# Mutating a nanobody against a bacterial FMN-binding domain-containing protein

The target sequence, possibly a single domain of the protein: MESRYQDGAYSADGWYGSLPSSIGVELTLEDDVITDVGVTTHATDPTSLDYQQRFADAVPEVVIGRPIDEVRVSELAGSSGTPDGFNDALDRIKNEASR

The starting nanobody (VHH): EVQLVESGGGLVQPGGSLRLSCAASGFTFRYRIMSWVRQAPGKGLEWIGRILNPDYIKYNPSLKSLVTISRDNSKNTLYLQMNSLRAEDTATYYCARNRRRTSRGYYSDLDALDYWGQGTTVTVSS

Here is the predicted structure of the unmutated complex.
């Protein structure tokens, strides 16, 4: 059975909020499984930066080793906004990686 | 610094079993895919398999019936269980870490490895 997504490394910005805000997301896929993930903070104000950084530190534990189609991150590290950005980036990556 | 230290090698009789260990340090072990590789005397490197978690283990098809890869993230340790050993399984066995963020292009199973241990030697002999 062929995977739904091409193996490889992907990156996308994820957007959230009314401004909007964004984060950068990089991940790797193998057999539709997320095998690595990284989040880059884009915020410049201290409050948003702190939320983004806490999210970046926490997200690997909840997504690495999971099929990308089963991943939807909700509130993590005290923020619901940054997870929306992450999920937006995941949708963009899935669109790019689709066979 | 990254360190990978294999242990558990030695002399074993044909038909026997052996479990190799690899102690890892200097990185977040649980987030990394880890591999086993072996090299028989006078031969090239042979990738054995890789593991991220119990639901994500890949094996070299020619060795799949002989080996089981596991890990214990609480001990930062990778394991290789070998059963029904034969003289041809005599080799130096290496623990290795897979690269992060592979390019969209495909790497071979060996080219995907960025750090290697020093190896532990297994000799299968009467």
């Amino acid at each position: 059975m062929e995977s739904r997504y091409q193996d490889g490394a992907y990156s996308a910005d994820g957007w959230y909020g009314s401004l909007p805000s964004s984060i950068g997301v990089e991940l790797t896929l193998e057999d539709d499984v997320i095998t690595d993930v990284g989040v880059t903070t884009h915020a410049t104000d201290p409050t948003s930066l702190d939320y983004q950084q806490r999210f970046a530190d926490a997200v690997p534990e909840v997504v690495i080793g999971r099929p990308i189609d089963e991943v939807r991150v909700s509130e993590l590290a005290g923020s619901s906004g940054t997870p929306d950005g992450f999920n937006d980036a995941l949708d963009r990556i899935k669109n790019e990686a689709s066979r | 610094e990254v360190q990978l230290v294999e242990s558990g090698g030695g002399l074993v009789q044909p038909g026997g079993s052996l479990r190799l260990s690899c102690a890892a340090s200097g990185f977040t072990f649980r987030y990394r895919i880890m591999s086993w590789v072996r090299q028989a005397p006078g031969k090239g490197l042979e990738w054995i398999g890789r593991i991220l978690n119990p639901d994500y283990i890949k094996y070299n098809p020619s060795l799949k019936s002989l080996v089981t890869i596991s890990r214990d993230n609480s001990k930062n340790t990778l394991y290789l269980q070998m059963n029904s050993l034969r003289a041809e399984d005599t080799a130096t066995y290496y623990c290795a870490r897979n690269r992060r963020r592979t390019s969209r292009g495909y790497y071979s199973d060996l080219d995907a490895l960025d750090y290697w241990g020093q190896g532990t030697t297994v000799t299968v002999s009467s």

Numbering is sequential along each chain and follows no antibody scheme. All structures here are computed, so every effect on binding is a prediction, not a measurement.

The site spans several target strands, nearby loops and a helix. Its acidic residues Glu30, Asp31, Asp36, Glu61 and Glu96 form salt bridges with the starting binder's Arg50, Lys58, Arg100, Arg30 and Arg104, respectively. Target Val33, Thr35, Pro60, Ile64 and Gly65 offer uncharged surface to binder Tyr31 and Ile33 in CDR1 and Leu52 and Tyr56 in CDR2. The starting design is the first running best.

## Arg101Pro/Ser103Thr

Arg101Pro/Ser103Thr, in CDR3, is a far poorer predicted binder than the start. Binder Arg101 originally rests against target Thr28, while Ser103 only grazes Gly8 and Ala9. The variant cannot be placed reliably on the target. Proline may distort the loop, but the two mutations are not tested separately.

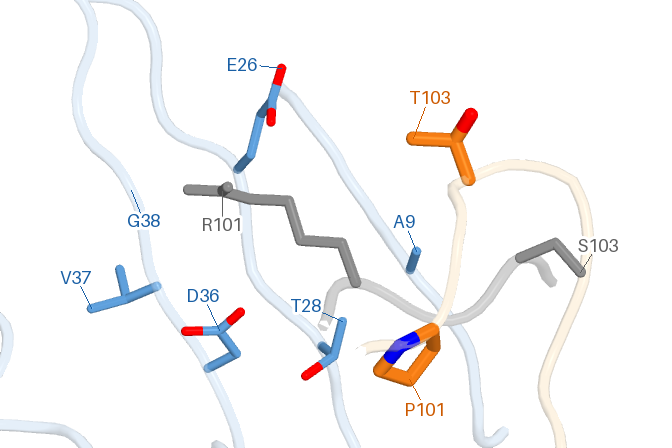
Arg101Pro/Ser103Thr near target Ala9, Glu26, Thr28 and Asp36, with old side chains gray, new ones orange and target residues blue. The close-ups each come from a single predicted structure, whose polar contacts are dashed; some don't hold up in repeat predictions, and the text doesn't count them.

## Leu52Trp

With Leu52Trp, predicted affinity is much lower. The CDR2 leucine fits against target Thr35, Ile64 and Gly65, whereas the tryptophan variant has no dependable binding geometry. The indole is plausibly too bulky for this spot.

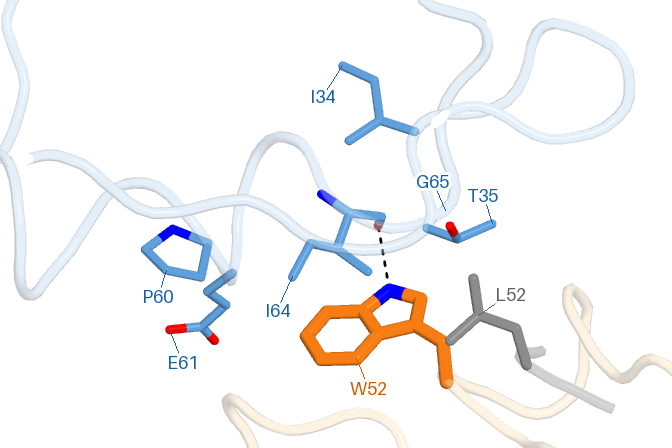
Leu52Trp beside target Thr35, Ile64 and Gly65.

## Arg50His/Arg101Thr

Arg50His/Arg101Thr is expected to be a much weaker binder, so the start remains the running best. There, binder Arg50 pairs with target Glu30 and Arg101 contacts Thr28; the variant's placement is uncertain. Removing two positive charges facing an acidic surface probably hurts, though either mutation could dominate.

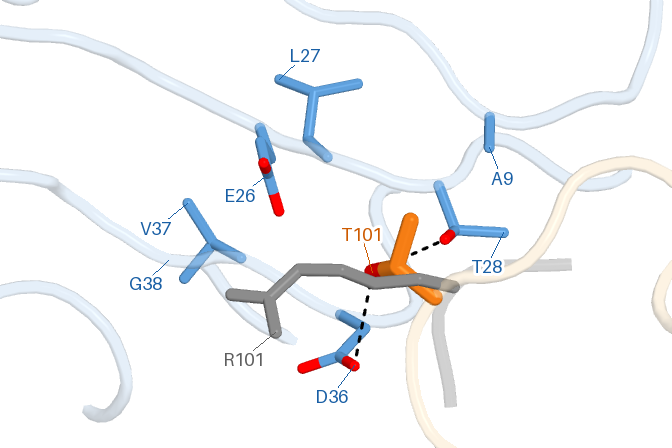
Arg101Thr near target Glu26, Thr28 and Asp36.

## Tyr31His/Arg104Pro

Tyr31His/Arg104Pro is a better predicted binder and becomes the running best. Binder Tyr31 lies against target Pro60, Glu61 and Ile64. The smaller histidine keeps the Pro60 and Ile64 contacts and hydrogen-bonds to Glu61, against which binder Arg30 now also packs.

In CDR3, Arg104 gives up target Tyr10 and its salt bridge to Glu96, and the proline merely brushes Ala9. That bridge appears dispensable, although this comparison cannot assign the gain to either mutation.

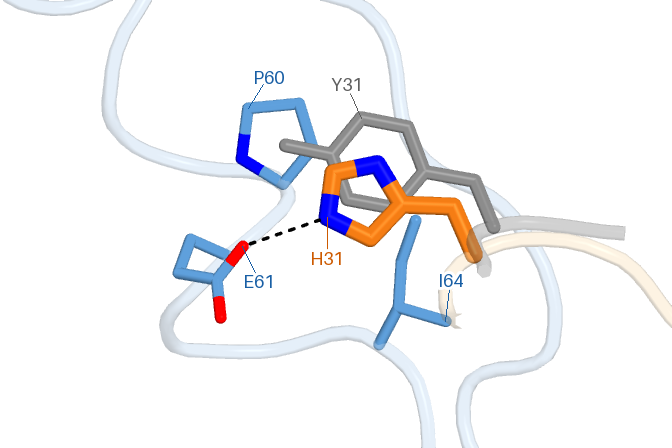
Tyr31His with target Pro60, Glu61 and Ile64.

## Leu52Glu

Leu52Glu makes predicted binding far weaker. No credible interface emerges to replace the leucine's contacts with target Thr35, Ile64 and Gly65. A carboxylate is costly to bury against uncharged surface, and the acidic surroundings may also repel it.

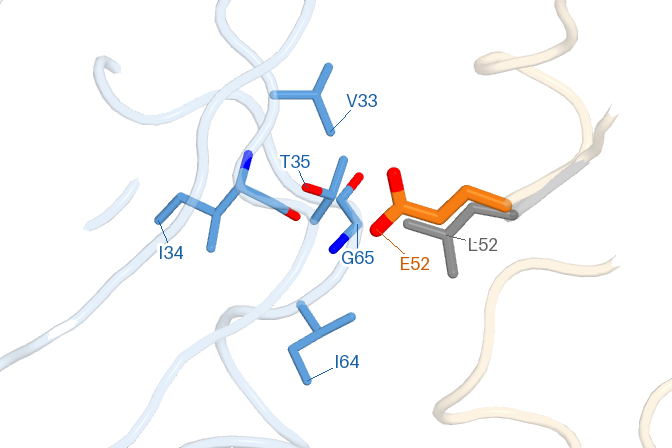
Leu52Glu, overlaid on the earlier design's pose, near target Thr35, Ile64 and Gly65.

## Tyr56Asn

For Tyr56Asn, predicted affinity is much lower. The CDR2 tyrosine hydrogen-bonds to target Glu30 and lays its ring against Glu30, Val33 and Thr35. With asparagine, the model finds no convincing arrangement. An amide can hydrogen-bond, but it probably lacks the reach and packing surface of a ring.

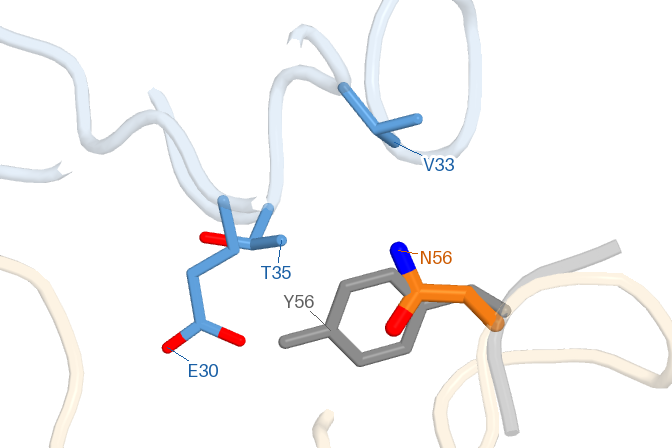
Tyr56Asn with target Glu30, Val33 and Thr35.

## Leu52Phe

Leu52Phe gives a far poorer predicted binder. Phenylalanine is hydrophobic, like the leucine that meets target Thr35, Ile64 and Gly65, yet the complex becomes uncertain. This suggests that shape matters too: a flat, rigid ring does not fill the same space as a branched chain.

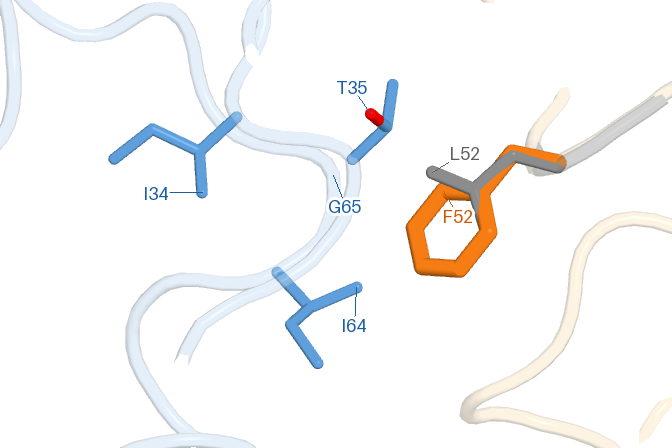
Leu52Phe, overlaid on the earlier design's pose, beside target Thr35, Ile64 and Gly65.

## Arg100Lys

Arg100Lys leaves predicted affinity about the same, and the running best keeps arginine. This CDR3 residue packs against target Asp36, forms a salt bridge with it and hydrogen-bonds to the Val37 backbone. Lysine retains only the packing. The contacts do not explain why this costs so little, though the conserved positive charge may help.

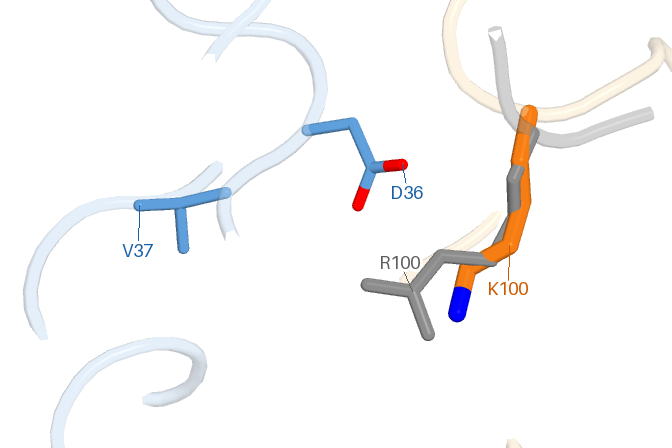
Arg100Lys with target Asp36 and Val37.

## Lys58Tyr

With Lys58Tyr, the nanobody is expected to be a much weaker binder. The CDR2 lysine forms a salt bridge with target Asp31, which neutral tyrosine cannot reproduce, and the variant has no trustworthy pose. That charge pair may anchor this part of the interface.

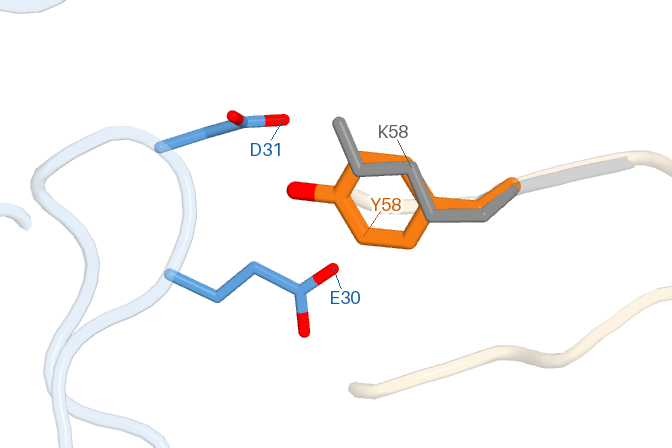
Lys58Tyr, overlaid on the earlier design's pose, near target Glu30 and Asp31.

## Ser103Arg

Predicted binding is stronger with Ser103Arg, which joins Tyr31His/Arg104Pro in the running best. Serine hardly reaches target Ala9, whereas the longer arginine lies against Gly8 and Ala9. Nearby, binder Arg101 gains a salt bridge to target Asp36, and Pro104 gains contact with Asp7 and Gly8. The benefit may therefore come from how the whole CDR3 loop settles.

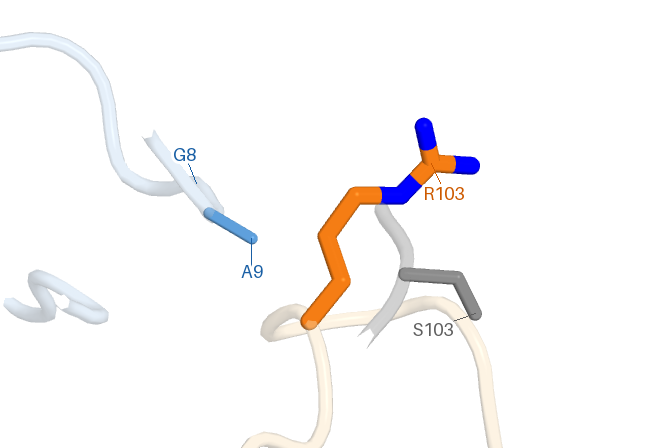
Ser103Arg near target Gly8 and Ala9, with the old binder overlaid on the new pose.

## Leu52Tyr/Asn53Leu

Leu52Tyr/Asn53Leu has far lower predicted affinity. In the running best, Leu52 contacts target Thr35, Ile64 and Gly65, and Asn53 hydrogen-bonds to the Gly65 backbone. The variant's position is unresolved. It combines another large ring at 52 with a side chain at 53 that cannot hydrogen-bond, and either could be responsible.

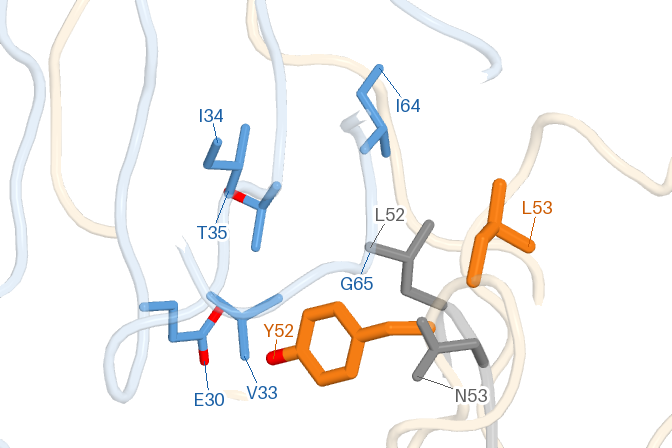
Leu52Tyr/Asn53Leu near target Thr35, Ile64 and Gly65.

## Tyr56His

Tyr56His is expected to be a stronger binder and is carried forward. Histidine preserves the hydrogen bond to target Glu30 and the packing against Glu30, Val33 and Thr35. Together with the asparagine result, this suggests that the position suits a ring that can hydrogen-bond.

Packing shifts elsewhere. Binder Lys58 gains target Glu30, Arg101 moves its packing from Asp36 to Glu26, Leu52 loses Gly65, and Pro104 loses Gly8. These mixed changes do not clearly explain histidine's advantage.

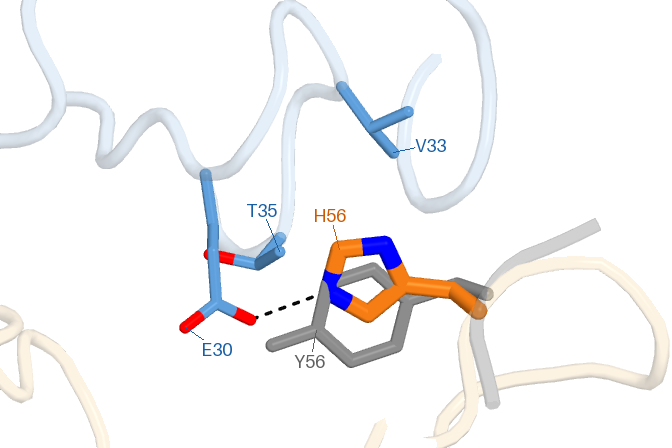
Tyr56His with target Glu30, Val33 and Thr35.

## Leu52His

Leu52His is a much poorer predicted binder than the new running best. Leucine now touches target Thr35 and Ile64, and replacing it leaves no reliable complex. A polar, planar imidazole probably matches neither the shape nor the chemistry of this patch.

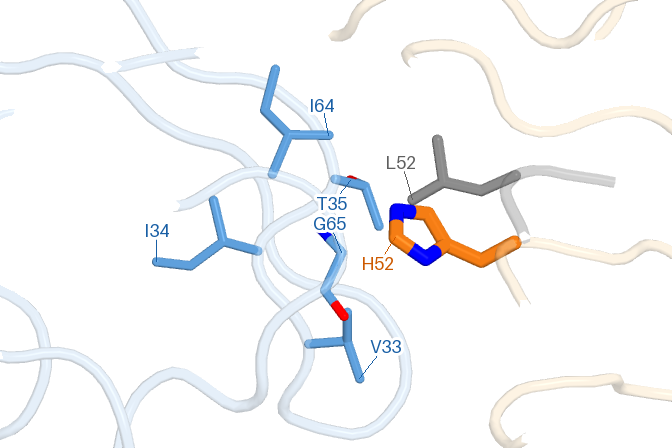
Leu52His beside target Thr35, Ile64 and Gly65.

## Leu52Ser/Asn53Gln

For Leu52Ser/Asn53Gln, predicted binding is far weaker. The original pair supplies packing against target Thr35 and Ile64 and a hydrogen bond to the Gly65 backbone; the variant cannot be positioned with confidence. Serine may leave a gap and glutamine may overshoot its partner, but their effects cannot be separated.

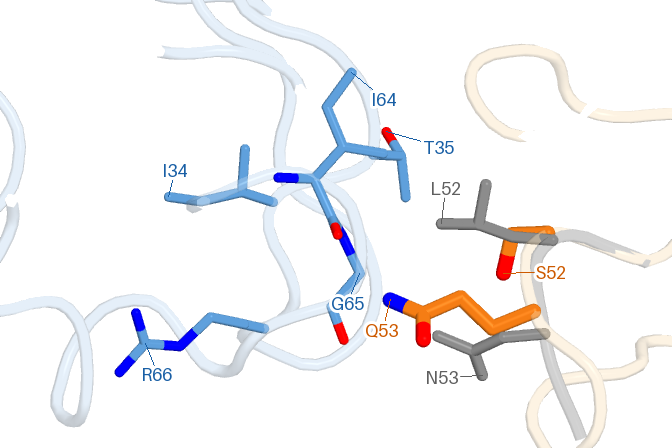
Leu52Ser/Asn53Gln, overlaid on the earlier design's pose, near target Thr35, Ile64 and Gly65.

## His31Tyr

His31Tyr restores the starting residue, and predicted affinity is lower. Like histidine, tyrosine contacts target Pro60 and Ile64 and hydrogen-bonds to Glu61. It also packs against Glu61, while binder Arg30 loses its packing there and Arg101 loses its packing against Glu26. This single mutation isolates a preference for histidine in the current design, perhaps because the smaller ring leaves room for Arg30.

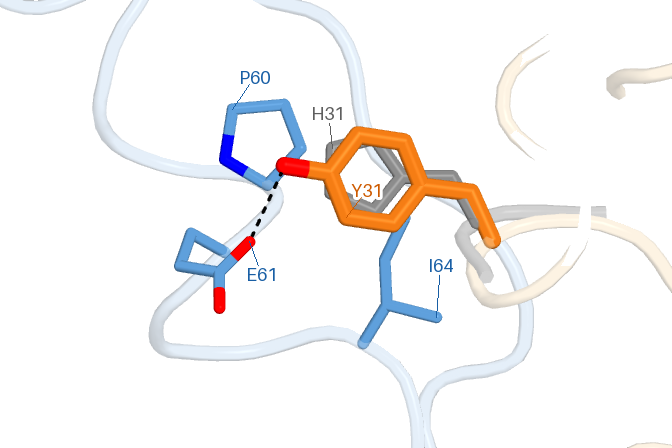
His31Tyr with target Pro60, Glu61 and Ile64.

## His31Lys

His31Lys is expected to be a far weaker binder. Lysine touches target Glu61 but loses the hydrogen bond and the contacts with Pro60 and Ile64, and binder Arg30 again stops packing against Glu61. A positive charge near an acid apparently cannot make up for a well-seated ring.

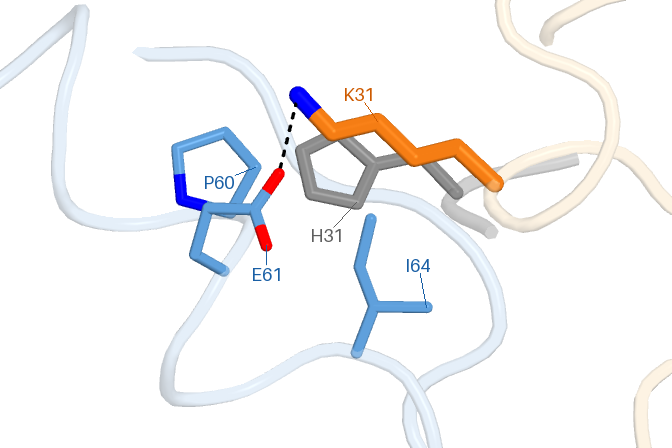
His31Lys with target Pro60, Glu61 and Ile64.

## Asn53Ser/Thr102Ile

Asn53Ser/Thr102Ile is a poorer predicted binder and is not kept. Serine maintains the hydrogen bond to the target's Gly65 backbone, and both it and Leu52 pack against that glycine. Ile102 rests against target Ala9, whereas threonine only skims Thr28.

However, binder Asp55 now contacts target Pro67 and approaches the like-charged Glu70. Binder Lys58 and Arg101 lose packing against Glu30 and Glu26, and Arg100 loses its hydrogen bond to Val37. These costs may outweigh the local gains, though neither mutation can be singled out.

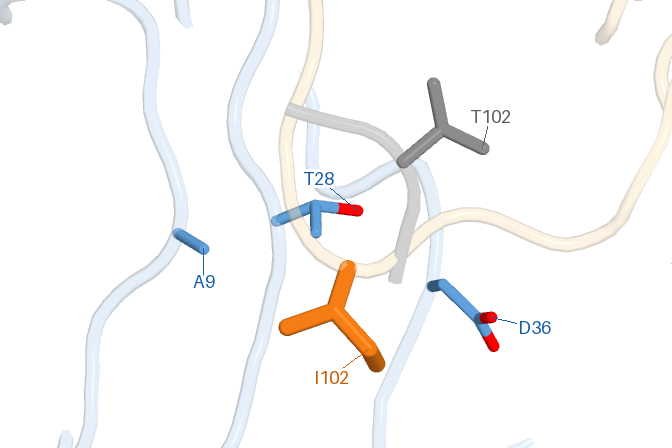
Thr102Ile near target Ala9, Thr28 and Asp36.

## Tyr31His/Tyr56His/Ser103Arg/Arg104Pro

The overall best design carries these four mutations. It is a far better predicted binder than the start, with a confidently modeled interface.

Its sequence: EVQLVESGGGLVQPGGSLRLSCAASGFTFRHRIMSWVRQAPGKGLEWIGRILNPDHIKYNPSLKSLVTISRDNSKNTLYLQMNSLRAEDTATYYCARNRRRTRPGYYSDLDALDYWGQGTTVTVSS

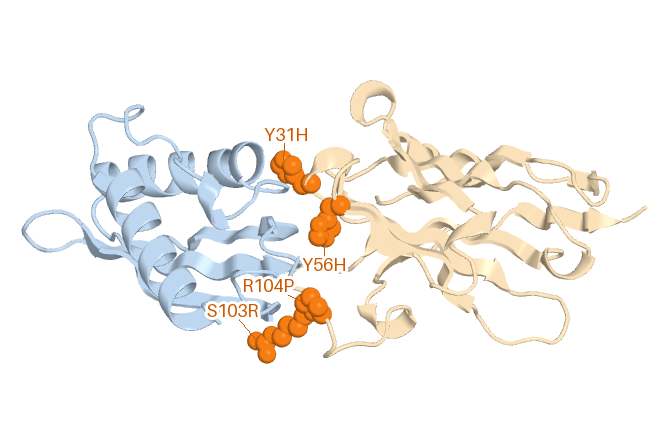
The whole final complex, with the target pale blue, the binder pale orange and side chains that differ from the start as orange spheres.

## What this target wants from a binder

The predictions favor leucine at binder position 52, against target Thr35 and Ile64, beside an Asn53 that hydrogen-bonds to the Gly65 backbone. At 31 and 56, they favor compact rings that both pack and hydrogen-bond, to target Glu61 and Glu30 respectively. Histidine ranks above tyrosine at both.

Around these, the favored design meets target acids with positive side chains: Arg30 with Glu61, Arg50 with Glu30, Lys58 with Asp31, Arg100 with Asp36, and Arg101 with Glu26 and Asp36. Lysine serves about equally at 100, and arginine is preferred to serine at 103, where it reaches target Gly8 and Ala9.

The predictions argue against rings or an acid at 52, against trading the rings at 31 and 56 for lysine and asparagine, and against removing the charge at 58. Changes at 50, 53 and 101 also warrant caution, although that evidence comes only from paired mutations.